# Nanobody mutations against a conger eel galectin

Target, galectin from *Conger conger*: MTVEFKNMSFKSGMELKVTGSPNKNASRFVIEVRESDENIALHFTPTFCGVIIMNSMKDGVWGEEVRSSHFPYQCLQEFVVTITFTDTAFYINLHDGHMLEFPNRLQKMRYDFIKIFDDVKVNGMDMK

Starting nanobody (the binder), numbered sequentially: QVQLVESGGGLVQPGGSLRLSCVASGFTISTSSMNWFRQAPGKEREFVAGVLSQSGVTYYADSVKGRFTVSRDDAKNTVYLQMNSLKPEDTGVYYCKRDGFRNLPPLWGQGTQVTVSS

Computed backbone of the complex, before any changes:
């Protein structure tokens, strides 16, 4: 599934809440916070080998990956991912209260595009 | 009193090294992402380096990557910036910053002057 949300006006200090369910036999799902197709502030990828991979893209070039072995997602089971950010970092609550950090390498205070795709059904999205 | 206090700035020749320290009081840095910023005369404050709280991942501005190293010692409540191969363009006031989160605003130190003179 691919869902794109444009003109989101996701600003520093706001909280983005994504509710979804991984597909049966999911390989991965992706949540992205973007400035454009070539500038991705957060590429958040739970992979069902049990690792979460995070990266960014600046002017079409991927940065250095950050990985976590804490993996609370299960196929067909609903999750909640909560994302907020500052000028220097993203903070991601994974579902079970565990929180990851990732650098805000683009250092923007506002991002207008959210993309959610691959082996996931999006059940809801809220921003406050 | 919640505060950050930087030290270790000074005058150094090009190619030299300095190590900055940032001591936190009134809170523990163990749960906070910590950053260094700098401001040259007549310029806006710019990001230099950061270190995440949980993973210890470090990240750098392109202008300092490979020359500067940020680190944290949570037991001493201290963040460090090791600056090697210093250049005149590194001259400025260096600020330690605790990243803000939820209802907590960002916290800035008073700054320490670094001067790289030819």
């Amino acid at each position: 599934m691919t869902v794109e949300f444009k003109n989101m006006s996701f600003k520093s200090g706001m909280e983005l809440k994504v509710t979804g369910s991984p597909n049966k036999n999911a390989s991965r799902f992706v949540i992205e916070v973007r400035e454009s197709d070539e500038n991705i502030a957060l590429h958040f990828t739970p992979t069902f080998c049990g690792v979460i991979i995070m990266n960014s893209m600046k002017d079409g070039v991927w940065g250095e990956e950050v990985r976590s072995s804490h993996f609370p997602y299960q196929c067909l089971q609903e999750f909640v991912v909560t994302i907020t950010f500052t000028d220097t970092a993203f903070y991601i609550n994974l579902h079970d209260g565990h929180m990851l950090e990732f650098p805000n390498r683009l250092q923007k205070m506002r991002y207008d595009f959210i993309k959610i795709f691959d082996d996931v059904k999006v059940n809801g999205m809220d921003m406050k | 009193q919640v505060q950050l206090v930087e030290s270790g700035g000074g005058l150094v020749q090009p190619g030299g090294s300095l190590r900055l320290s940032c001591v936190a009081s009134g809170f523990t840095i163990s749960t906070s992402s910590m950053n260094w910023f700098r401001q040259a005369p007549g310029k806006e404050r710019e990001f230099v380096a950061g270190v995440l709280s949980q993973s210890g991942v470090t990240y750098y501005a392109d202008s300092v990557k490979g020359r500067f190293t940020v680190s944290r010692d949570d037991a001493k409540n201290t963040v460090y910036l090791q600056m090697n191969s210093l250049k005149p363009e590194d001259t400025g006031v260096y600020y330690c910053k605790r990243d803000g989160f939820r209802n907590l605003p960002p916290l800035w130190g008073q700054g320490t002057q670094v001067t790289v003179s030819s």

All structures and binding effects here are predictions from modelled interfaces, not measurements.

## Mutant 1

Q: With asparagine in place of Ser33, is the binder predicted to become less sticky toward the target?

A: Yes, less sticky. Ser33, in the CDR1 loop, hydrogen-bonds to the target's Glu101. The mutant has no reliable pose, so a longer polar side chain may fit poorly here. The starting design remains the template, the best design so far.

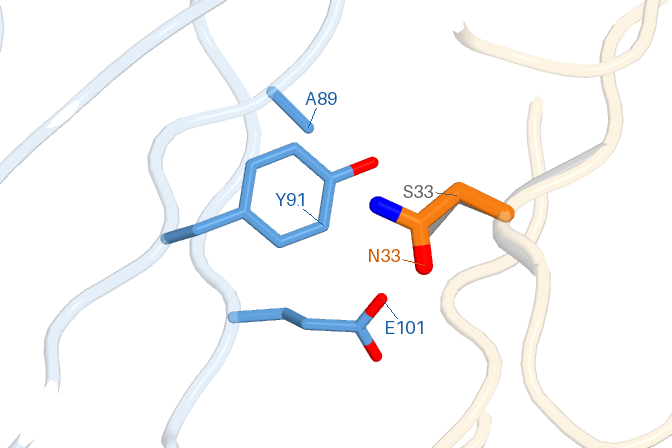
Asparagine (orange) in place of Ser33 (gray), overlaid on the template's pose near target Ala89, Tyr91 and Glu101 (blue). Each close-up shows one of several predicted models, with close polar atoms joined by dashes; the text counts only contacts that most of the models share.

## Mutant 2

Q: What would you expect from tryptophan in place of Asp99?

A: Expect weaker binding. Although close to the target's like-charged Asp87, this CDR3 aspartate hydrogen-bonds to target Thr86, Thr88 and Tyr91. A bulky ring probably cannot reproduce that network, and the model finds no convincing pose. Asp99 stays.

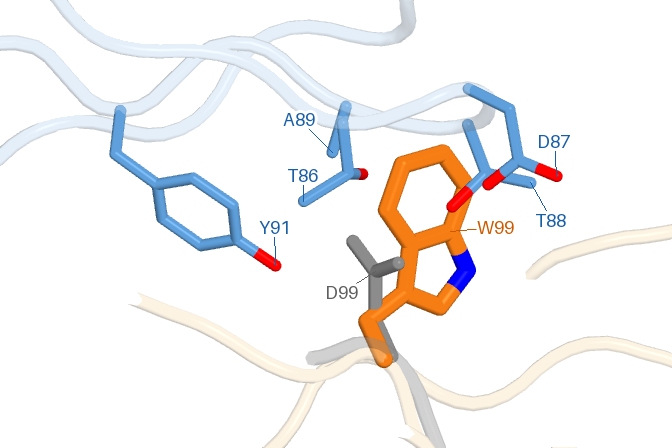
Tryptophan in place of Asp99, overlaid on the template's pose near target Thr86, Asp87, Thr88 and Tyr91.

## Mutant 3

Q: Does aspartate in place of Ser33 improve predicted recognition of the target?

A: No, predicted recognition worsens. The pose is uncertain, but replacing serine's hydroxyl with a negative charge beside the target's Glu101 would plausibly cause repulsion. The template is unchanged.

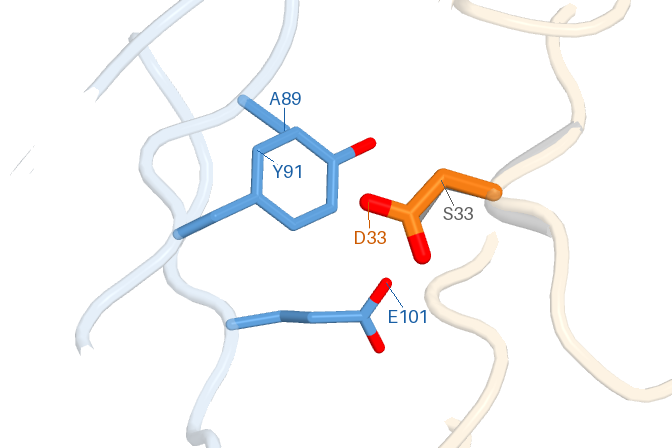
Aspartate in place of Ser33, overlaid on the template's pose near target Ala89, Tyr91 and Glu101.

## Mutant 4

Q: Is methionine in place of Phe101 worth pursuing for binding?

A: Not for binding, which is predicted to be about the same. Phe101, in CDR3, rests against the target's Thr84, Tyr91 and Met99. Methionine loses Thr84 but keeps the other two, so a flexible hydrophobic chain seems an adequate substitute. The template retains phenylalanine.

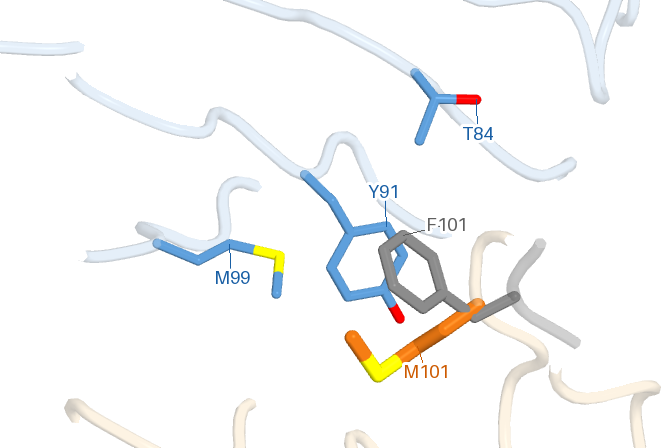
Methionine in place of Phe101, with target Thr84, Tyr91 and Met99.

## Mutant 5

Q: Is tryptophan in place of Tyr59 positive, negative or null for predicted affinity?

A: Positive, most likely. Tyr59, in CDR2, hydrogen-bonds to the backbone of target Thr88 and lies against Pro103. Tryptophan gives up the bond but spreads across target Thr88, Pro103, Asn104, Arg105 and Gln107. The broader packing probably outweighs the loss. This mutant becomes the template.

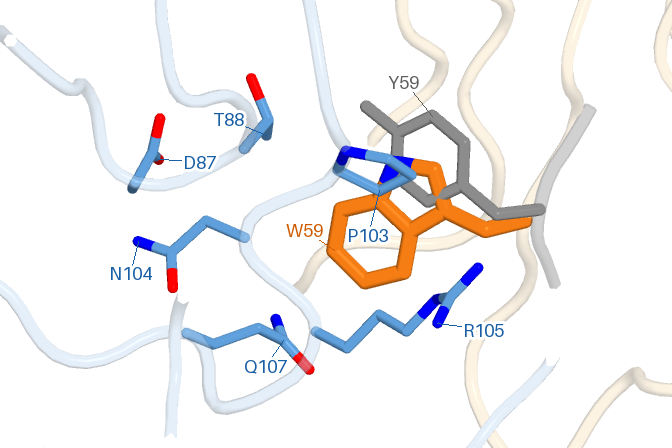
Tryptophan in place of Tyr59, with target Thr88, Pro103, Asn104, Arg105 and Gln107.

## Mutant 6

Q: In the model, do arginine in place of Leu52 and threonine in place of Ser53 tighten or loosen the complex?

A: They loosen the modelled complex greatly. In CDR2, Leu52 nestles against target Glu101, Phe102 and Pro103, while Ser53 bonds to Glu101 through both backbone and side chain. No dependable pose emerges. Arginine may suit this partly nonpolar patch badly, though the pair alone cannot show that. Neither mutation is kept.

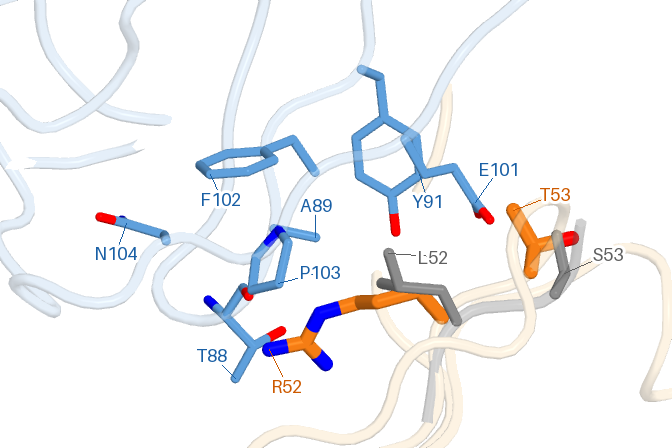
Arginine and threonine in place of Leu52 and Ser53, overlaid on the template's pose near target Glu101, Phe102 and Pro103.

## Mutant 7

Q: With only threonine in place of Ser53, is the binder predicted to become less sticky?

A: No, about equally sticky. Threonine also carries a hydroxyl and preserves both hydrogen bonds to target Glu101. That points to arginine as the likely problem in mutant 6. Ser53 stays.

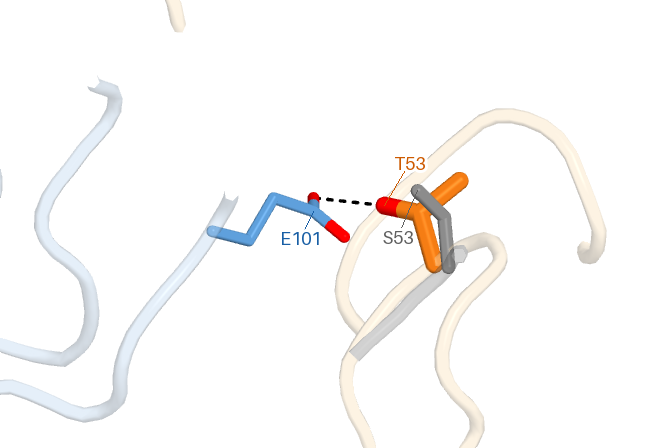
Threonine in place of Ser53, with target Glu101.

## Mutant 8

Q: What would you expect from histidine in place of Asn35 together with tryptophan in place of Phe101?

A: Expect much weaker binding. Asn35, in CDR1, touches and hydrogen-bonds to target Thr88, while Phe101 covers target Thr84, Tyr91 and Met99. Both replacements are larger and might crowd their sites, but with no trustworthy pose and both changed together, the cause is unclear. Both are dropped.

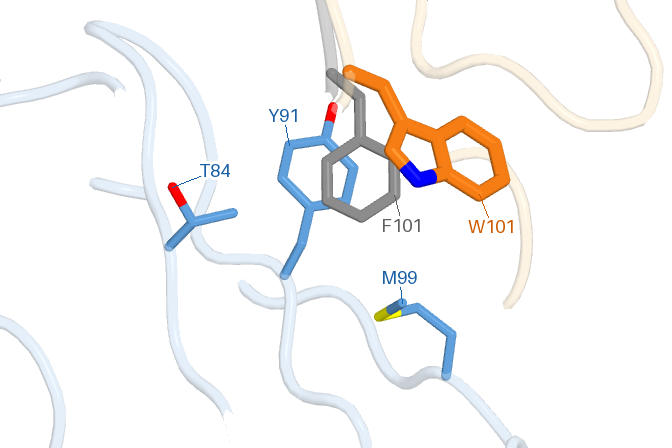
Tryptophan in place of Phe101, overlaid on the template's pose near target Thr84, Tyr91 and Met99.

## Mutant 9

Q: Does tryptophan in place of Gln54 improve predicted recognition?

A: No, it is essentially unaffected. Gln54, in CDR2, hydrogen-bonds to the backbone of target Met99 and, through its own backbone, to Glu101. Tryptophan loses the Met99 bond but both bonds to and leans on Glu101, apparently an even trade. Gln54 is retained.

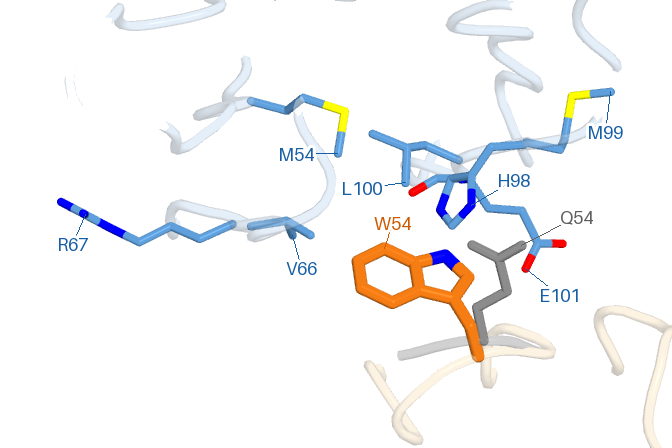
Tryptophan in place of Gln54, with target Val66, Met99, Leu100 and Glu101.

## Mutant 10

Q: Is glycine in place of Ser33, with glutamate in place of Arg102, worth pursuing for binding?

A: No, it is predicted to bind far worse, and its pose is unresolved. Glycine removes the hydroxyl that bonds to target Glu101. Arg102, in CDR3, formed a salt bridge with target Glu15 in the starting design but only grazes Glu15, Asn93 and Met99 in the template. Glutamate could still be repelled there. Either mutation may contribute, and neither is kept.

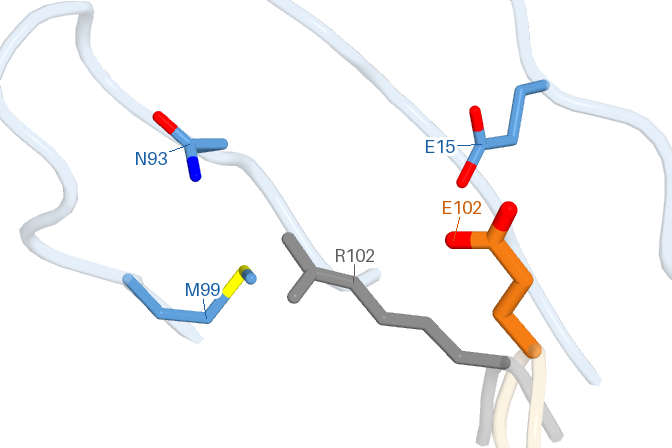
Glutamate in place of Arg102, overlaid on the template's pose near target Glu15, Asn93 and Met99.

## Mutant 11

Q: Is phenylalanine in place of Leu52 positive, negative or null for predicted affinity?

A: Strongly positive. The ring keeps leucine's contacts with target Glu101, Phe102 and Pro103 and also reaches Ala89, perhaps filling spare hydrophobic space. Its neighbours adjust: Ser33 switches its hydrogen bond from target Glu101 to Tyr91, and Gln54 and Ser55 gain contacts with Glu101. Gln54 loses its bond to target Met99, and Val57 leaves target Val66. This is the new template.

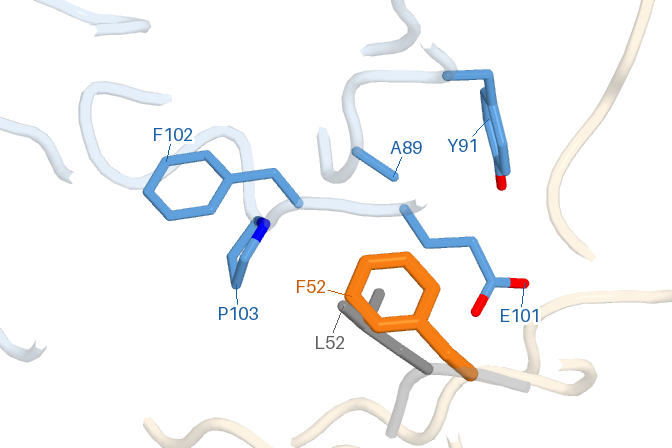
Phenylalanine in place of Leu52, with target Ala89, Glu101, Phe102 and Pro103.

## Mutant 12

Q: In the model, does tryptophan in place of Phe101, on its own, tighten or loosen the complex?

A: It loosens the modelled complex. Tryptophan keeps target Tyr91 and Met99 but loses Thr84. Methionine lost that contact without penalty, so the contacts do not explain the decline; the larger, rigid ring may fit awkwardly. Phe101 stays.

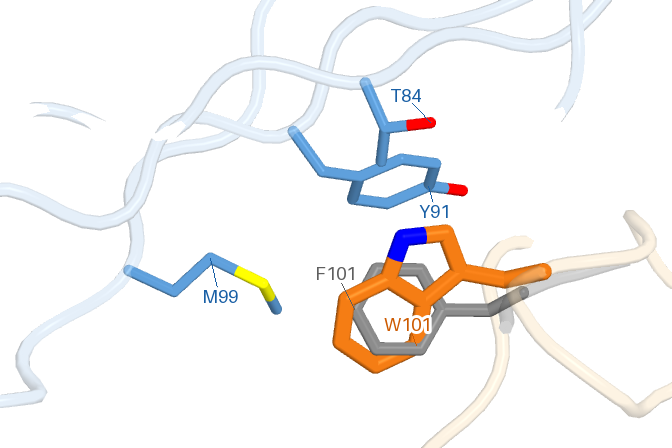
Tryptophan in place of Phe101, with target Thr84, Tyr91 and Met99.

## Mutant 13

Q: With valine in place of Ser33 and tyrosine in place of Phe101, is the binder predicted to become less sticky?

A: Yes, less sticky. Valine trades the hydrogen bond to target Tyr91 for packing against Tyr91 and Glu101, while tyrosine keeps phenylalanine's partners. Arg102 regains its salt bridge to target Glu15, but Phe52 loses target Ala89, and Gln54 and Ser55 each lose a Glu101 contact. Those CDR2 losses may matter, though neither mutation can be singled out. The template stands.

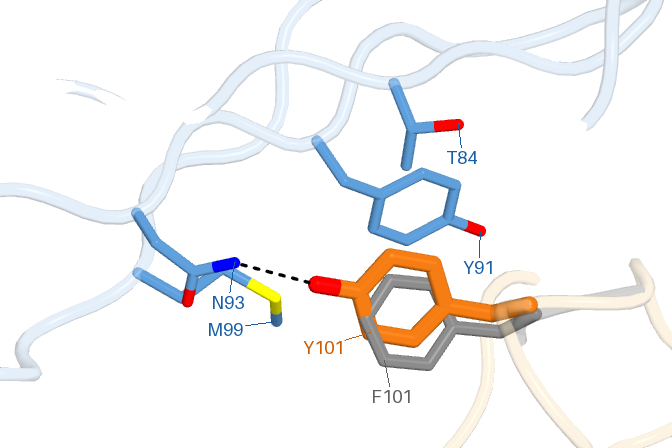
Tyrosine in place of Phe101, with target Thr84, Tyr91, Asn93 and Met99.

## Mutant 14

Q: What would you expect from tyrosine in place of Phe52 and glutamine in place of Ser53?

A: Expect far weaker binding. The model cannot place this mutant reliably. Tyrosine might push a hydroxyl into the patch around target Ala89 and Phe102, or glutamine might be too long to keep serine's bond to Glu101. Both mutations are discarded.

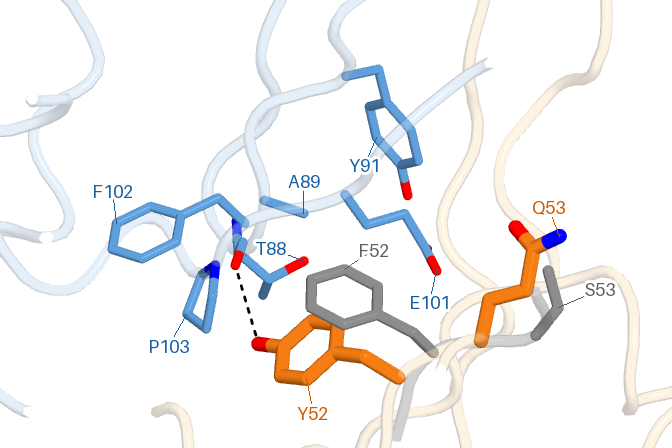
Tyrosine and glutamine in place of Phe52 and Ser53, with target Ala89, Glu101, Phe102 and Pro103.

## Mutant 15

Q: Do glycine in place of Ser33 and leucine in place of Gly100 improve predicted recognition?

A: No, it worsens sharply. Position 33 loses its bond to target Tyr91 and makes no lasting contact. In CDR3, Gly100 brushes target Thr86 and Tyr91, whereas leucine brushes only Thr86. An empty space at 33 or a strained CDR3 could be responsible. Neither mutation carries forward.

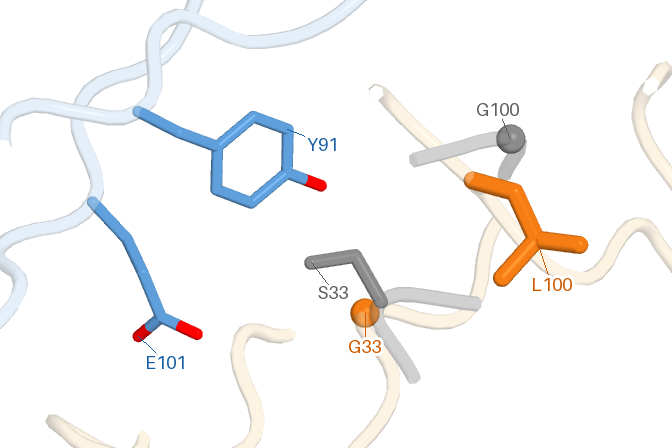
Glycine and leucine in place of Ser33 and Gly100, with target Tyr91 and Glu101.

## Mutant 16

Q: Is valine in place of Ser33, with leucine in place of Phe52, worth pursuing for binding?

A: Yes, it is predicted to bind far better and becomes the template. Valine gives up serine's hydrogen bond but fits against target Ala89, Tyr91 and Glu101. Leucine releases Ala89 and keeps Glu101, Phe102 and Pro103. Ser55 loses its bonds to Glu101, but Gln54 and Val57 recover target Met99 and Val66, and framework Asp62 gains a salt bridge to target Lys58.

This design differs from mutant 5 only by Val33, so valine earns the credit when paired with Leu52. Val33 and Phe52 may compete for the space over target Ala89, which could help explain mutant 13.

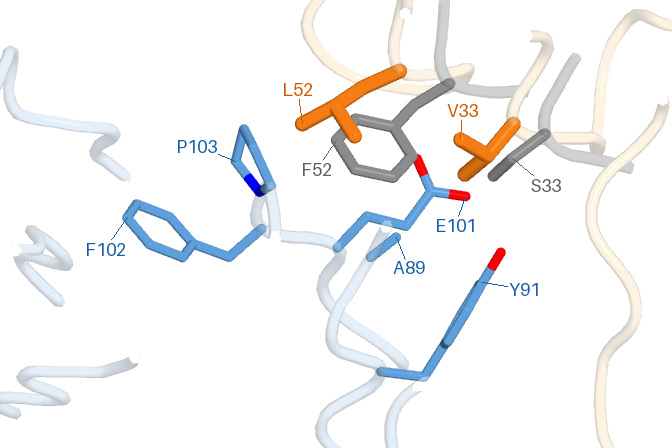
Valine and leucine in place of Ser33 and Phe52, with target Ala89, Tyr91, Glu101, Phe102 and Pro103.

## Mutant 17

Q: Are glutamate in place of Thr31 and leucine in place of Arg102 positive, negative or null for predicted affinity?

A: Negative, most likely. Thr31, in CDR1, skims target Glu101, while glutamate makes no stable contact. Arg102 lightly touches target Asn93 and Met99, while leucine rests on Glu15. These modest changes explain little, but both mutations make the binder more negative near target glutamates, a possible cost. The template is unchanged.

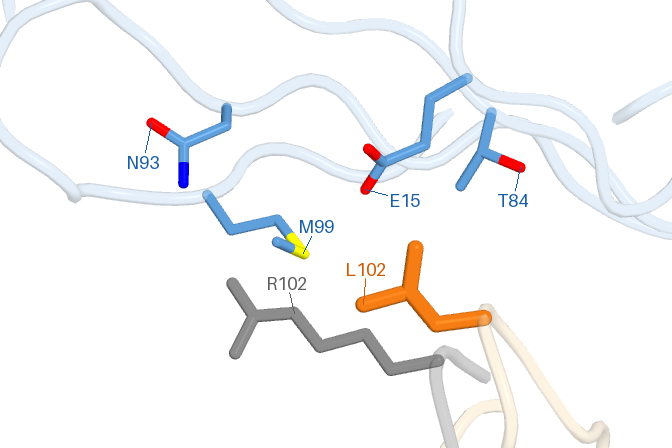
Leucine in place of Arg102, with target Glu15, Thr84, Asn93 and Met99.

## Mutant 18

Q: In the model, do tyrosine in place of Trp59 and threonine in place of Asp99 tighten or loosen the complex?

A: They loosen the modelled complex greatly, leaving no credible pose. Tyrosine undoes an earlier gain, removing the broad ring that now covers target Thr88 and Pro103. Threonine probably cannot match aspartate's bonds to target Thr86, Thr88 and Tyr91. Their separate costs are unknown, and neither is kept.

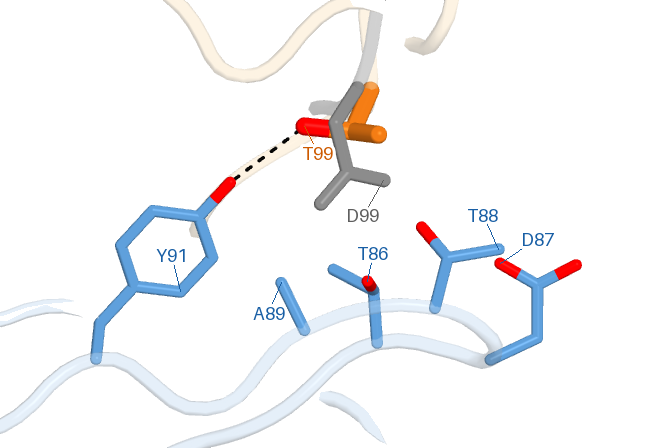
Threonine in place of Asp99, overlaid on the template's pose near target Thr86, Asp87, Thr88 and Tyr91.

## What this target wants

The best design is mutant 16, with valine in place of Ser33 and tryptophan in place of Tyr59. It has a confidently modelled interface and is predicted to bind far better than the starting nanobody.

Its sequence: QVQLVESGGGLVQPGGSLRLSCVASGFTISTSVMNWFRQAPGKEREFVAGVLSQSGVTWYADSVKGRFTVSRDDAKNTVYLQMNSLKPEDTGVYYCKRDGFRNLPPLWGQGTQVTVSS

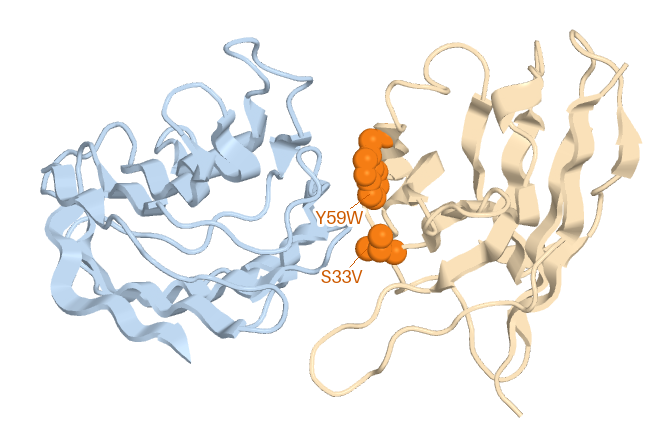
The final complex, with the target pale blue, the binder pale orange and the side chains that differ from the start as orange spheres.

The predictions favor fitted hydrophobic packing on the target's strands: Val33 over target Ala89 and Tyr91, Leu52 along target Glu101 to Pro103, and Trp59 over target Thr88 and Pro103. Phenylalanine at 52 helps alongside Ser33, but Val33 with Leu52 does better. Binder position 101 suits phenylalanine or methionine against target Tyr91 and Met99.

They also favor keeping the polar anchors: Asp99 bonded to target Thr86, Thr88 and Tyr91, and serine or threonine at 53 bonded to target Glu101. Position 54 accepts glutamine or tryptophan. Asn35, Phe37 and Phe47 surround target Thr88, while Lys97 and Asp62 pair with target Asp87 and Lys58, though none of these binder residues was changed alone.

The predictions argue against asparagine or aspartate at binder position 33, tryptophan at 99 or 101, and probably arginine at 52. Glycine at 33 and added negative charge near target Glu15 also look unfavorable, but appeared only in double mutants.